# A nanobody interface with N-acetylmuramic acid 6-phosphate etherase

The surface this nanobody covers consists of a helical stretch near the target's C-terminus and the loops beside it, where charged and nonpolar side chains lie close together. The target is an actinomycete N-acetylmuramic acid 6-phosphate etherase, or possibly one domain of it. All structures here are models, and every effect on binding comes from computation rather than experiment.

Target sequence: MPIIYIDGPPGLSQSAKKELVQEVTRAADEAYHVPDVRIWLRETPAADYAQDGVLGAQVRPIATLEAPELSSIETKRRLVARIDAALTAAYDGHADTGSNMVFLNGYPLTQVGFAGRMQSDVPEMVELARQLAG

Starting nanobody: QVQLVESGGGLVQAGGTLKLSCAASGSIESLWALAWYRQAPGKQRELVASIFKESGTLYADSVKGRFTISKDNAENTLYLRMNSLKPEDTAVYYCKAIKYSDHGYDQYWGQGTQVTVSS

Folding the sequences together gives this model.
């Protein structure tokens, strides 16, 4: 159940948003092999963005992934590279894509609920998470 | 509401093969996962194998390479092919269906089928 927040400036076309979402979903599917990929595209105008205490700076895109911990550094490297490339392709001309950040926030199944059920209580999910990234 | 009925259990000699079936009362294609569990006498029920809509198959370490989970969406049936059976595989085998929906998590169990492996 990868939960993904993408923060960037407004101004992407609907087709650019669709391509970004598709690329990020495909990258997440290849890394995590778990269902229910959710993506929030969050738009922040430059007037509400600050860099080193200066409001109105050029927005620098960020992707934040909340998902089970990956054990393979090689899988993490590929995932980071694919997400970075997807942000760069989508936001070229709209943001400073040379400074993209990608956060991989691995969560333990004892700290995530879905539909009112602790995910450590779902044996099938525990087994999926155990086998992530080999 | 999904009803599940297991069949194909029985007595078999060690090294033998059995194929378990689990007939579902409704469509299985949209279910998040289907699974086989087993419960040996005096033991807790344990996961044996799972098949996921989007994520393939998983096996308990004790059955990897010997057991194969599969499904037939047209027949709404889940299978477990068990090769190289050992006496420690003796258990009641249960079918489980898991539905994730916007109304939450639902799970459905069959009544079980006995598998006995003689030495």
């Amino acid at each position: 159940m990868p939960i993904i927040y993408i923060d960037g400036p407004p101004g992407l076309s609907q087709s650019a948003k669709k391509e970004l979402v598709q690329e990020v979903t495909r990258a997440a599917d290849e890394a995590y092999h778990v269902p229910d990929v959710r993506i929030w595209l969050r738009e922040t105008p430059a007037a509400d963005y600050a860099q080193d205490g200066v409001l109105g700076a050029q927005v620098r895109p960020i992707a934040t992934l909340e998902a089970p911990e990956l054990s393979s550094i090689e899988t993490k490297r590929r995932l980071v590279a694919r997400i970075d490339a997807a942000l760069t392709a989508a936001y070229d001309g709209h943001a400073d894509t040379g400074s993209n950040m990608v956060f991989l926030n691995g969560y333990p199944l004892t700290q995530v609920g879905f539909a009112g059920r602790m995910q450590s209580d779902v044996p099938e999910m525990v087994e999926l998470a155990r086998q992530l990234a080999g | 509401q999904v009803q599940l009925v297991e069949s194909g259990g029985g007595l078999v000699q060690a090294g033998g093969t059995l194929k378990l079936s689990c007939a579902a009362s409704g469509s299985i294609e949209s279910l998040w996962a289907l699974a086989w569990y087993r419960q040996a006498p005096g033991k807790q029920r344990e996961l044996v194998a799972s098949i996921f809509k989007e994520s393939g198959t998983l096996y308990a370490d004790s059955v990897k390479g010997r057991f194969t989970i599969s499904k037939d969406n047209a027949e709404n049936t889940l299978y477990l092919r068990m090769n190289s059976l050992k006496p420690e595989d003796t258990a009641v085998y249960y079918c489980k269906a898991i539905k994730y929906s916007d109304h939450g998590y639902d799970q459905y169990w069959g009544q079980g089928t006995q598998v006995t492996v003689s030495s």

Numbering runs sequentially along each chain and follows no antibody scheme. In the starting model, the binder's W32, Y37, F52, K96 and I98 gather around the target's E124. The binder's CDR2 lies along the target's H33, L128 and Q131, while CDR3 reaches the target's F114, R117 and V122. Every substitution is made in the binder, and each mutant is built on and compared with the running best.

## CDR3 and the loop before the helix

The binder's Y100, in CDR3, rests against the target's F114. It is changed by Y100→L, and the predicted result is impaired binding. The mutant cannot be placed on the target with confidence, so there are no new contacts to read. Leucine keeps the hydrophobicity but gives up the ring and hydroxyl, which suggests that a nonpolar side chain alone is not enough here.

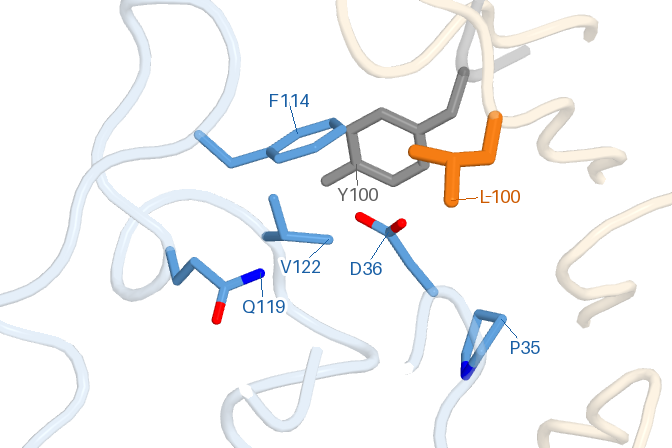
Y100→L near the target's P35, D36, F114, Q119 and V122, with the old side chain gray, the new one orange and target residues blue. Throughout, dashed lines are the polar contacts of just the one model drawn; the discussion ignores those that don't recur across predictions.

Neither H103 nor Q107 in CDR3 keeps a steady contact with the target. With H103→D and Q107→E in place, modelled binding is much stronger than for the starting design. E107 forms a salt bridge with the target's R117, D103 still has no steady partner, and the binder's Y100 gains packing against the target's Q119. Added negative charge near an arginine is a plausible explanation, but neither substitution is tested alone, so the credit belongs to the pair. Both are carried forward.

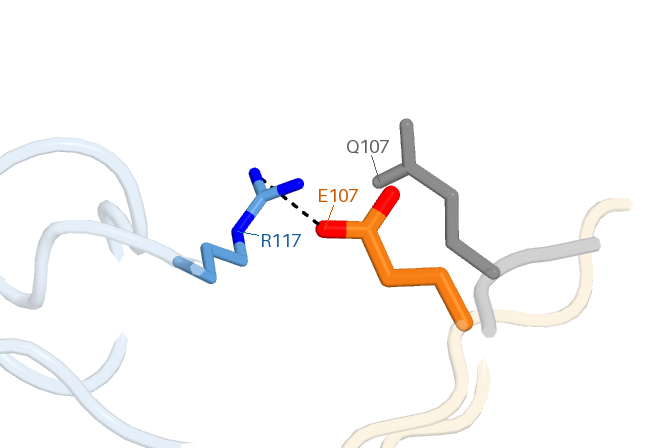
Q107→E and the target's R117.

## The edges of CDR2 and CDR3

In the running best, S55 of CDR2 only grazes the target's H33 and L128. S55→I appears inconsequential for predicted binding. Isoleucine does pack against both residues, and the binder's Y100 picks up the target's M1, so more contact does not guarantee a better interface. Perhaps the extra packing only offsets the loss of a small polar side chain. Serine stays.

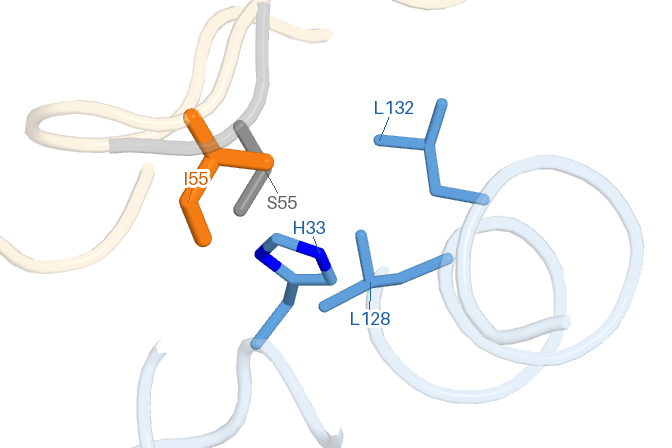
S55→I beside the target's H33, L128 and L132.

S101, in CDR3, makes slight contact with the target's F114. The substitution S101→P has no net effect on computed binding. Proline settles against the target's P35, D36 and F114, while the neighboring Y100 gains the target's M1 but loses its packing and hydrogen bond with the target's Q119. The gains and losses may simply cancel, and the running best is unchanged.

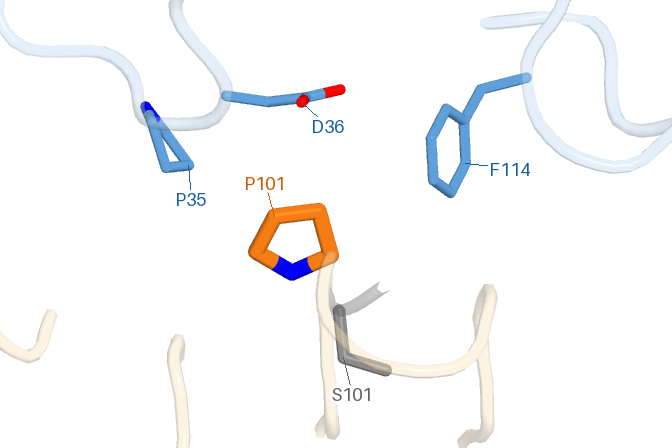
S101→P with the target's P35, D36 and F114.

## Around the target's E124

The binder's I98, in CDR3, packs against the target's E124. With I98→Q, binding is predicted to be far weaker than for the running best. Glutamine does hydrogen-bond to E124, but the pose shifts. The binder's W32 and A35 lose their packing on that glutamate, and W32 also leaves the target's M125, although some contacts form elsewhere. Isoleucine's compact shape probably supports the surrounding fit in a way that one hydrogen bond cannot replace. I98 is retained.

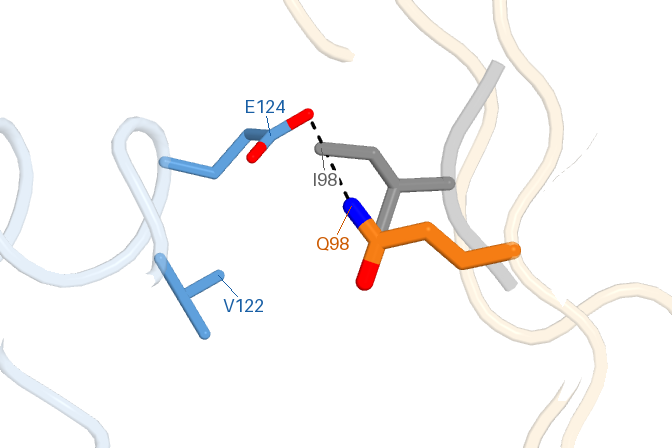
I98→Q near the target's V122 and E124.

Nearby, the binder's K96 both packs against the target's E124 and forms a salt bridge with it. K96→N appears strongly detrimental to modelled binding, and is dropped. The shorter, neutral asparagine hardly reaches the glutamate, and new packing by the binder's Y37 and Y100 does not compensate. A carboxylate enclosed by an interface gives up water, so it probably needs the positive partner that lysine supplies.

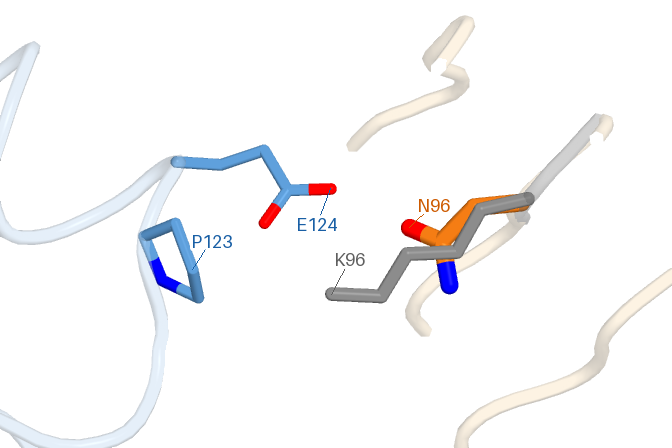
K96→N with the target's P123 and E124.

The next mutant alters the same lysine together with Y105, a CDR3 residue lying against the target's F114, R117 and V122. The substitutions are K96→R and Y105→W, and what follows is a large predicted impairment. R96 keeps the salt bridge to E124 but brings its positive charge close to the target's R117. W105 leaves V122, packs on the target's A115 and hydrogen-bonds to its backbone. The pose shifts, pulling the binder's W32 and Y37 out of their packing with E124. Charge repulsion, added bulk or both could be responsible, and neither substitution is kept.

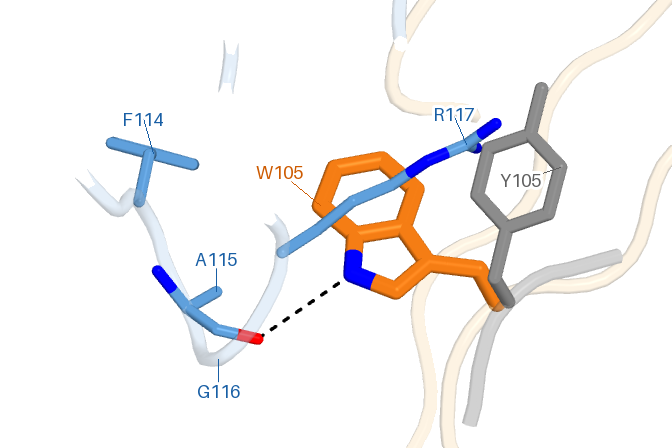
Y105→W near the target's F114, A115, G116 and R117, with the old binder laid onto the new pose.

## The target's H33 and the binder's central side chains

E54, in CDR2, just brushes the target's H33. With E54→T in place, computed binding is stronger than for the running best. Threonine packs against the histidine and hydrogen-bonds to it. The binder's W32 also gains a hydrogen bond to the H33 backbone and packing on the target's V34, while the binder's L47 reaches the target's E127. A short side chain with both a hydroxyl and a methyl group seems to let this edge sit closer. Removing a negative charge near the target's D29 may also help. T54 joins the running best.

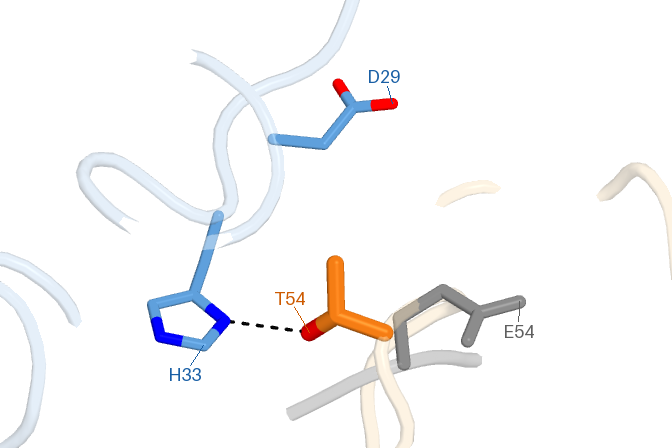
E54→T beside the target's D29 and H33.

W32, in CDR1, now hydrogen-bonds to the backbone of the target's H33 and packs on its V34, P35, E124 and M125. The binder's Y100 touches the target's M1, P35, F114, Q119 and M125, and hydrogen-bonds to Q119. Together, W32→R and Y100→E appear highly detrimental to predicted binding. No reliable pose emerges. Two aromatic rings on largely nonpolar surfaces have become charged groups that are costly to bury, though this mutant cannot apportion the loss between them. Both rings stay.

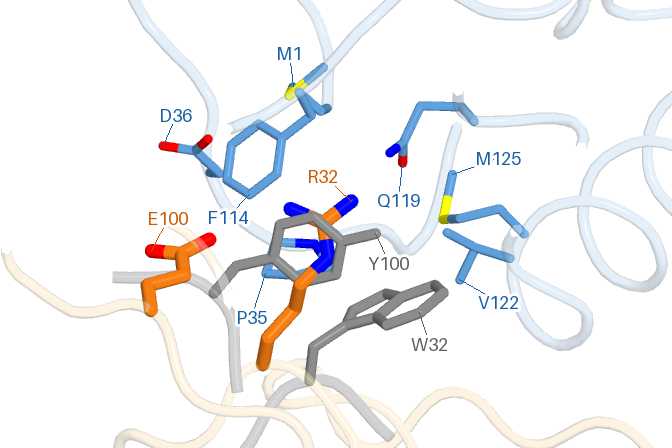
W32→R and Y100→E among the target's M1, P35, D36, F114, Q119, V122 and M125.

The binder's I98, still packed against the target's E124, is changed by I98→L. The modelled consequence is a large impairment. Leucine also packs on E124, but the binder's W32 loses that contact, and both W32 and T54 lose their hydrogen bonds to the target's H33. The binder's D61 also comes close to the like-charged E127 of the target. Since glutamine and leucine both fare badly, the position probably depends on isoleucine's shape, with its branch next to the backbone, beyond hydrophobicity alone. Isoleucine remains.

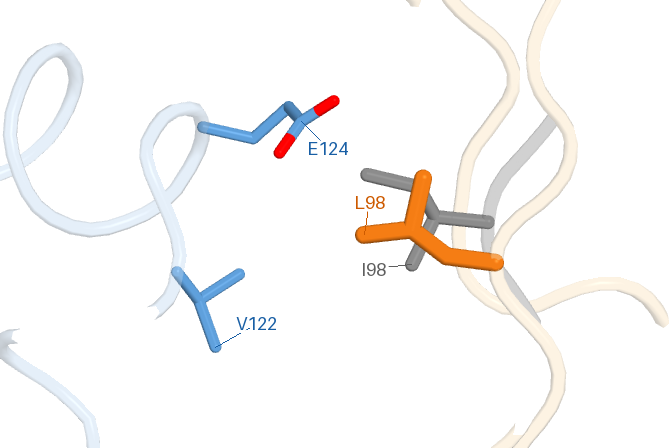
I98→L near the target's V122 and E124.

## Across the three loops

T57, in CDR2, lies at the rim and only skims the target's L132. With T57→M, binding is expected to be about the same as for the running best. Methionine makes equally little contact with L132, which suggests that its extra length finds no useful surface. The substitution is not adopted.

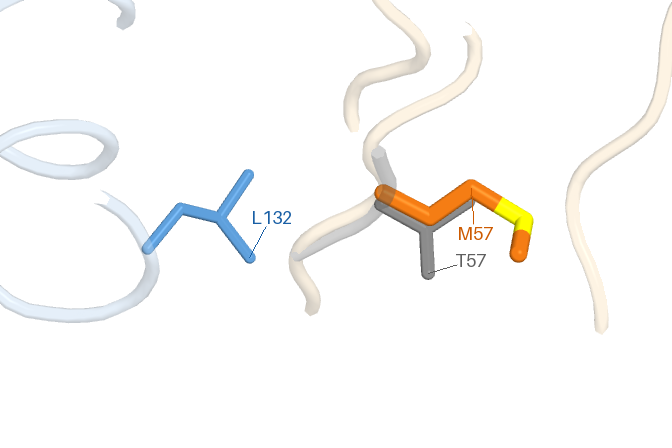
T57→M and the target's L132.

Back in CDR3, S101 still sits lightly against the target's F114. S101→N appears detrimental to computed binding, so serine is kept. Asparagine makes the same marginal contact, and the contacts do not explain why it fares worse when proline is tolerated.

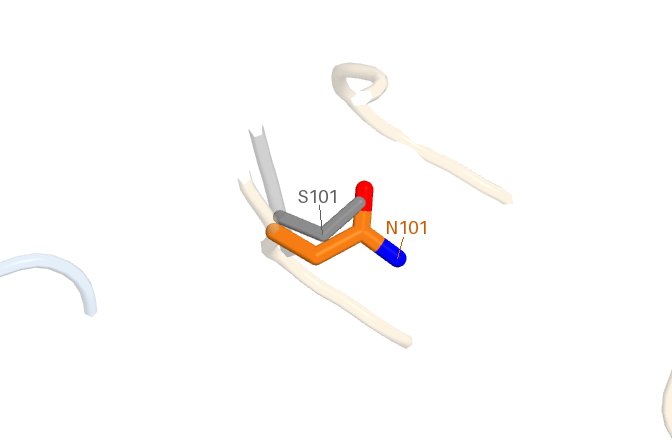
S101→N, with no target residue close enough to be drawn.

The binder's W32 links the target's H33–P35 loop to the helix at E124 and M125, while its Y105 covers the target's F114, R117 and V122. They are changed by W32→S and Y105→F, and a large impairment is predicted. The model finds no dependable placement for this mutant, which is set aside. Serine removes almost the whole tryptophan side chain, whereas phenylalanine removes only a hydroxyl. The first is the likelier cause on chemical grounds, but the pairing leaves that open.

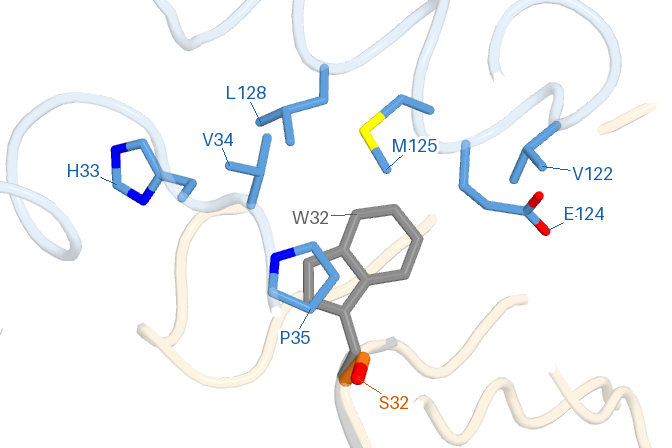
W32→S laid onto the earlier design's pose, among the target's H33, V34, P35, V122, E124, M125 and L128.

Y59, in CDR2, hydrogen-bonds through its backbone to the target's Q131. With Y59→E in place, predicted binding is weaker than for the running best. Glutamate keeps no steady contact with the target. A backbone bond is available to either residue in principle, so the tyrosine side chain may help hold this strand in position. Y59 stays.

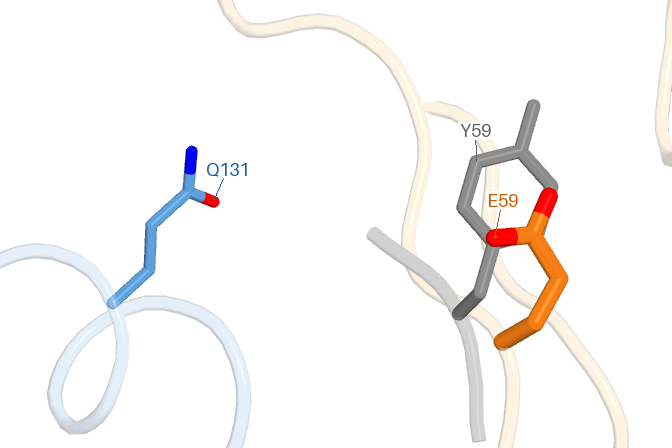
Y59→E and the target's Q131.

The next mutant alters only W32, with its hydrogen bond to the target's H33 and its packing on V34, P35, E124 and M125 of the target. W32→M appears severely detrimental to modelled binding, and is rejected. The binder's position becomes uncertain, so replacing this tryptophan is enough by itself to undo the predicted complex. Methionine is hydrophobic, but like arginine and serine it lacks the broad, rigid indole ring that seems to be needed to span loop and helix.

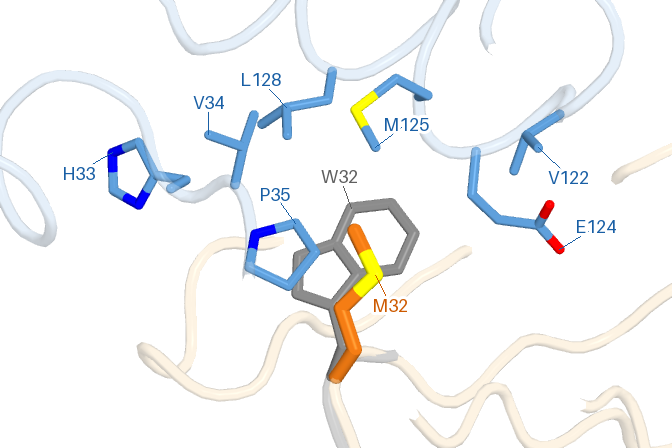
W32→M laid onto the earlier design's pose, among the target's H33, V34, P35, V122, E124, M125 and L128.

G56, in CDR2, has no side chain and makes only glancing contact with the target's L132. The binder is changed by G56→L, and the prediction is enhanced binding. Leucine packs against the target's H33, probably filling space that glycine leaves open and adding to the contact made by the binder's T54. This mutant becomes the running best.

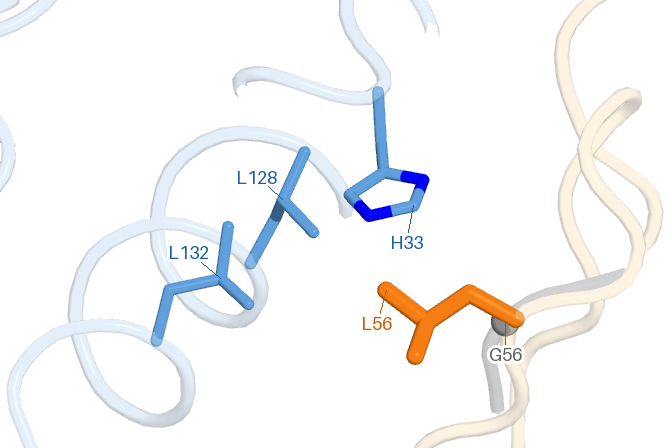
G56→L with the target's H33, L128 and L132.

## The whole interface

The best design overall carries E54→T, G56→L, H103→D and Q107→E. Its modelled interface is confident, and its predicted binding is far better than that of the starting nanobody.

Final nanobody: QVQLVESGGGLVQAGGTLKLSCAASGSIESLWALAWYRQAPGKQRELVASIFKTSLTLYADSVKGRFTISKDNAENTLYLRMNSLKPEDTAVYYCKAIKYSDDGYDEYWGQGTQVTVSS

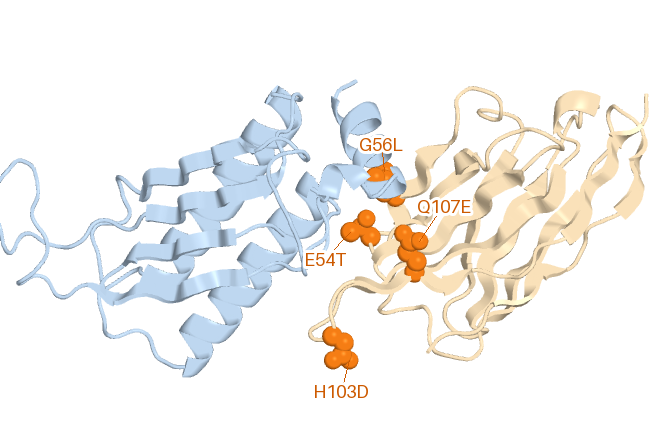
The whole final complex, with the target pale blue, the binder pale orange and the side chains that differ from the start as orange spheres.

The predictions favor a close fit around the target's E124. The binder supplies a positive charge from K96, a hydrogen bond from Y37 and shape-specific packing from I98. They also favor tryptophan at binder position 32, bridging the target's loop and helix, and tyrosine at 100, against the target's P35, F114 and Q119. The binder's Y105 covers the target's R117 and V122, though it is never changed alone.

At the edges, the target's H33 is best served in these models by a short hydrogen-bonding side chain at binder position 54 and a nonpolar one at 56. Tyrosine is preferred to glutamate at 59, near the target's Q131. The acidic pair at binder positions 103 and 107 is also favored, although the salt bridge to the target's R117 is not among the final model's contacts, so its mechanism remains uncertain.

The predictions argue against replacing the binder's W32 or Y100, removing the charge at 96, reshaping I98 even conservatively, or placing asparagine at 101. Extra nonpolar bulk at binder positions 55 and 57 brings no expected gain, and a new contact is worth little if it disturbs the fit around the target's E124.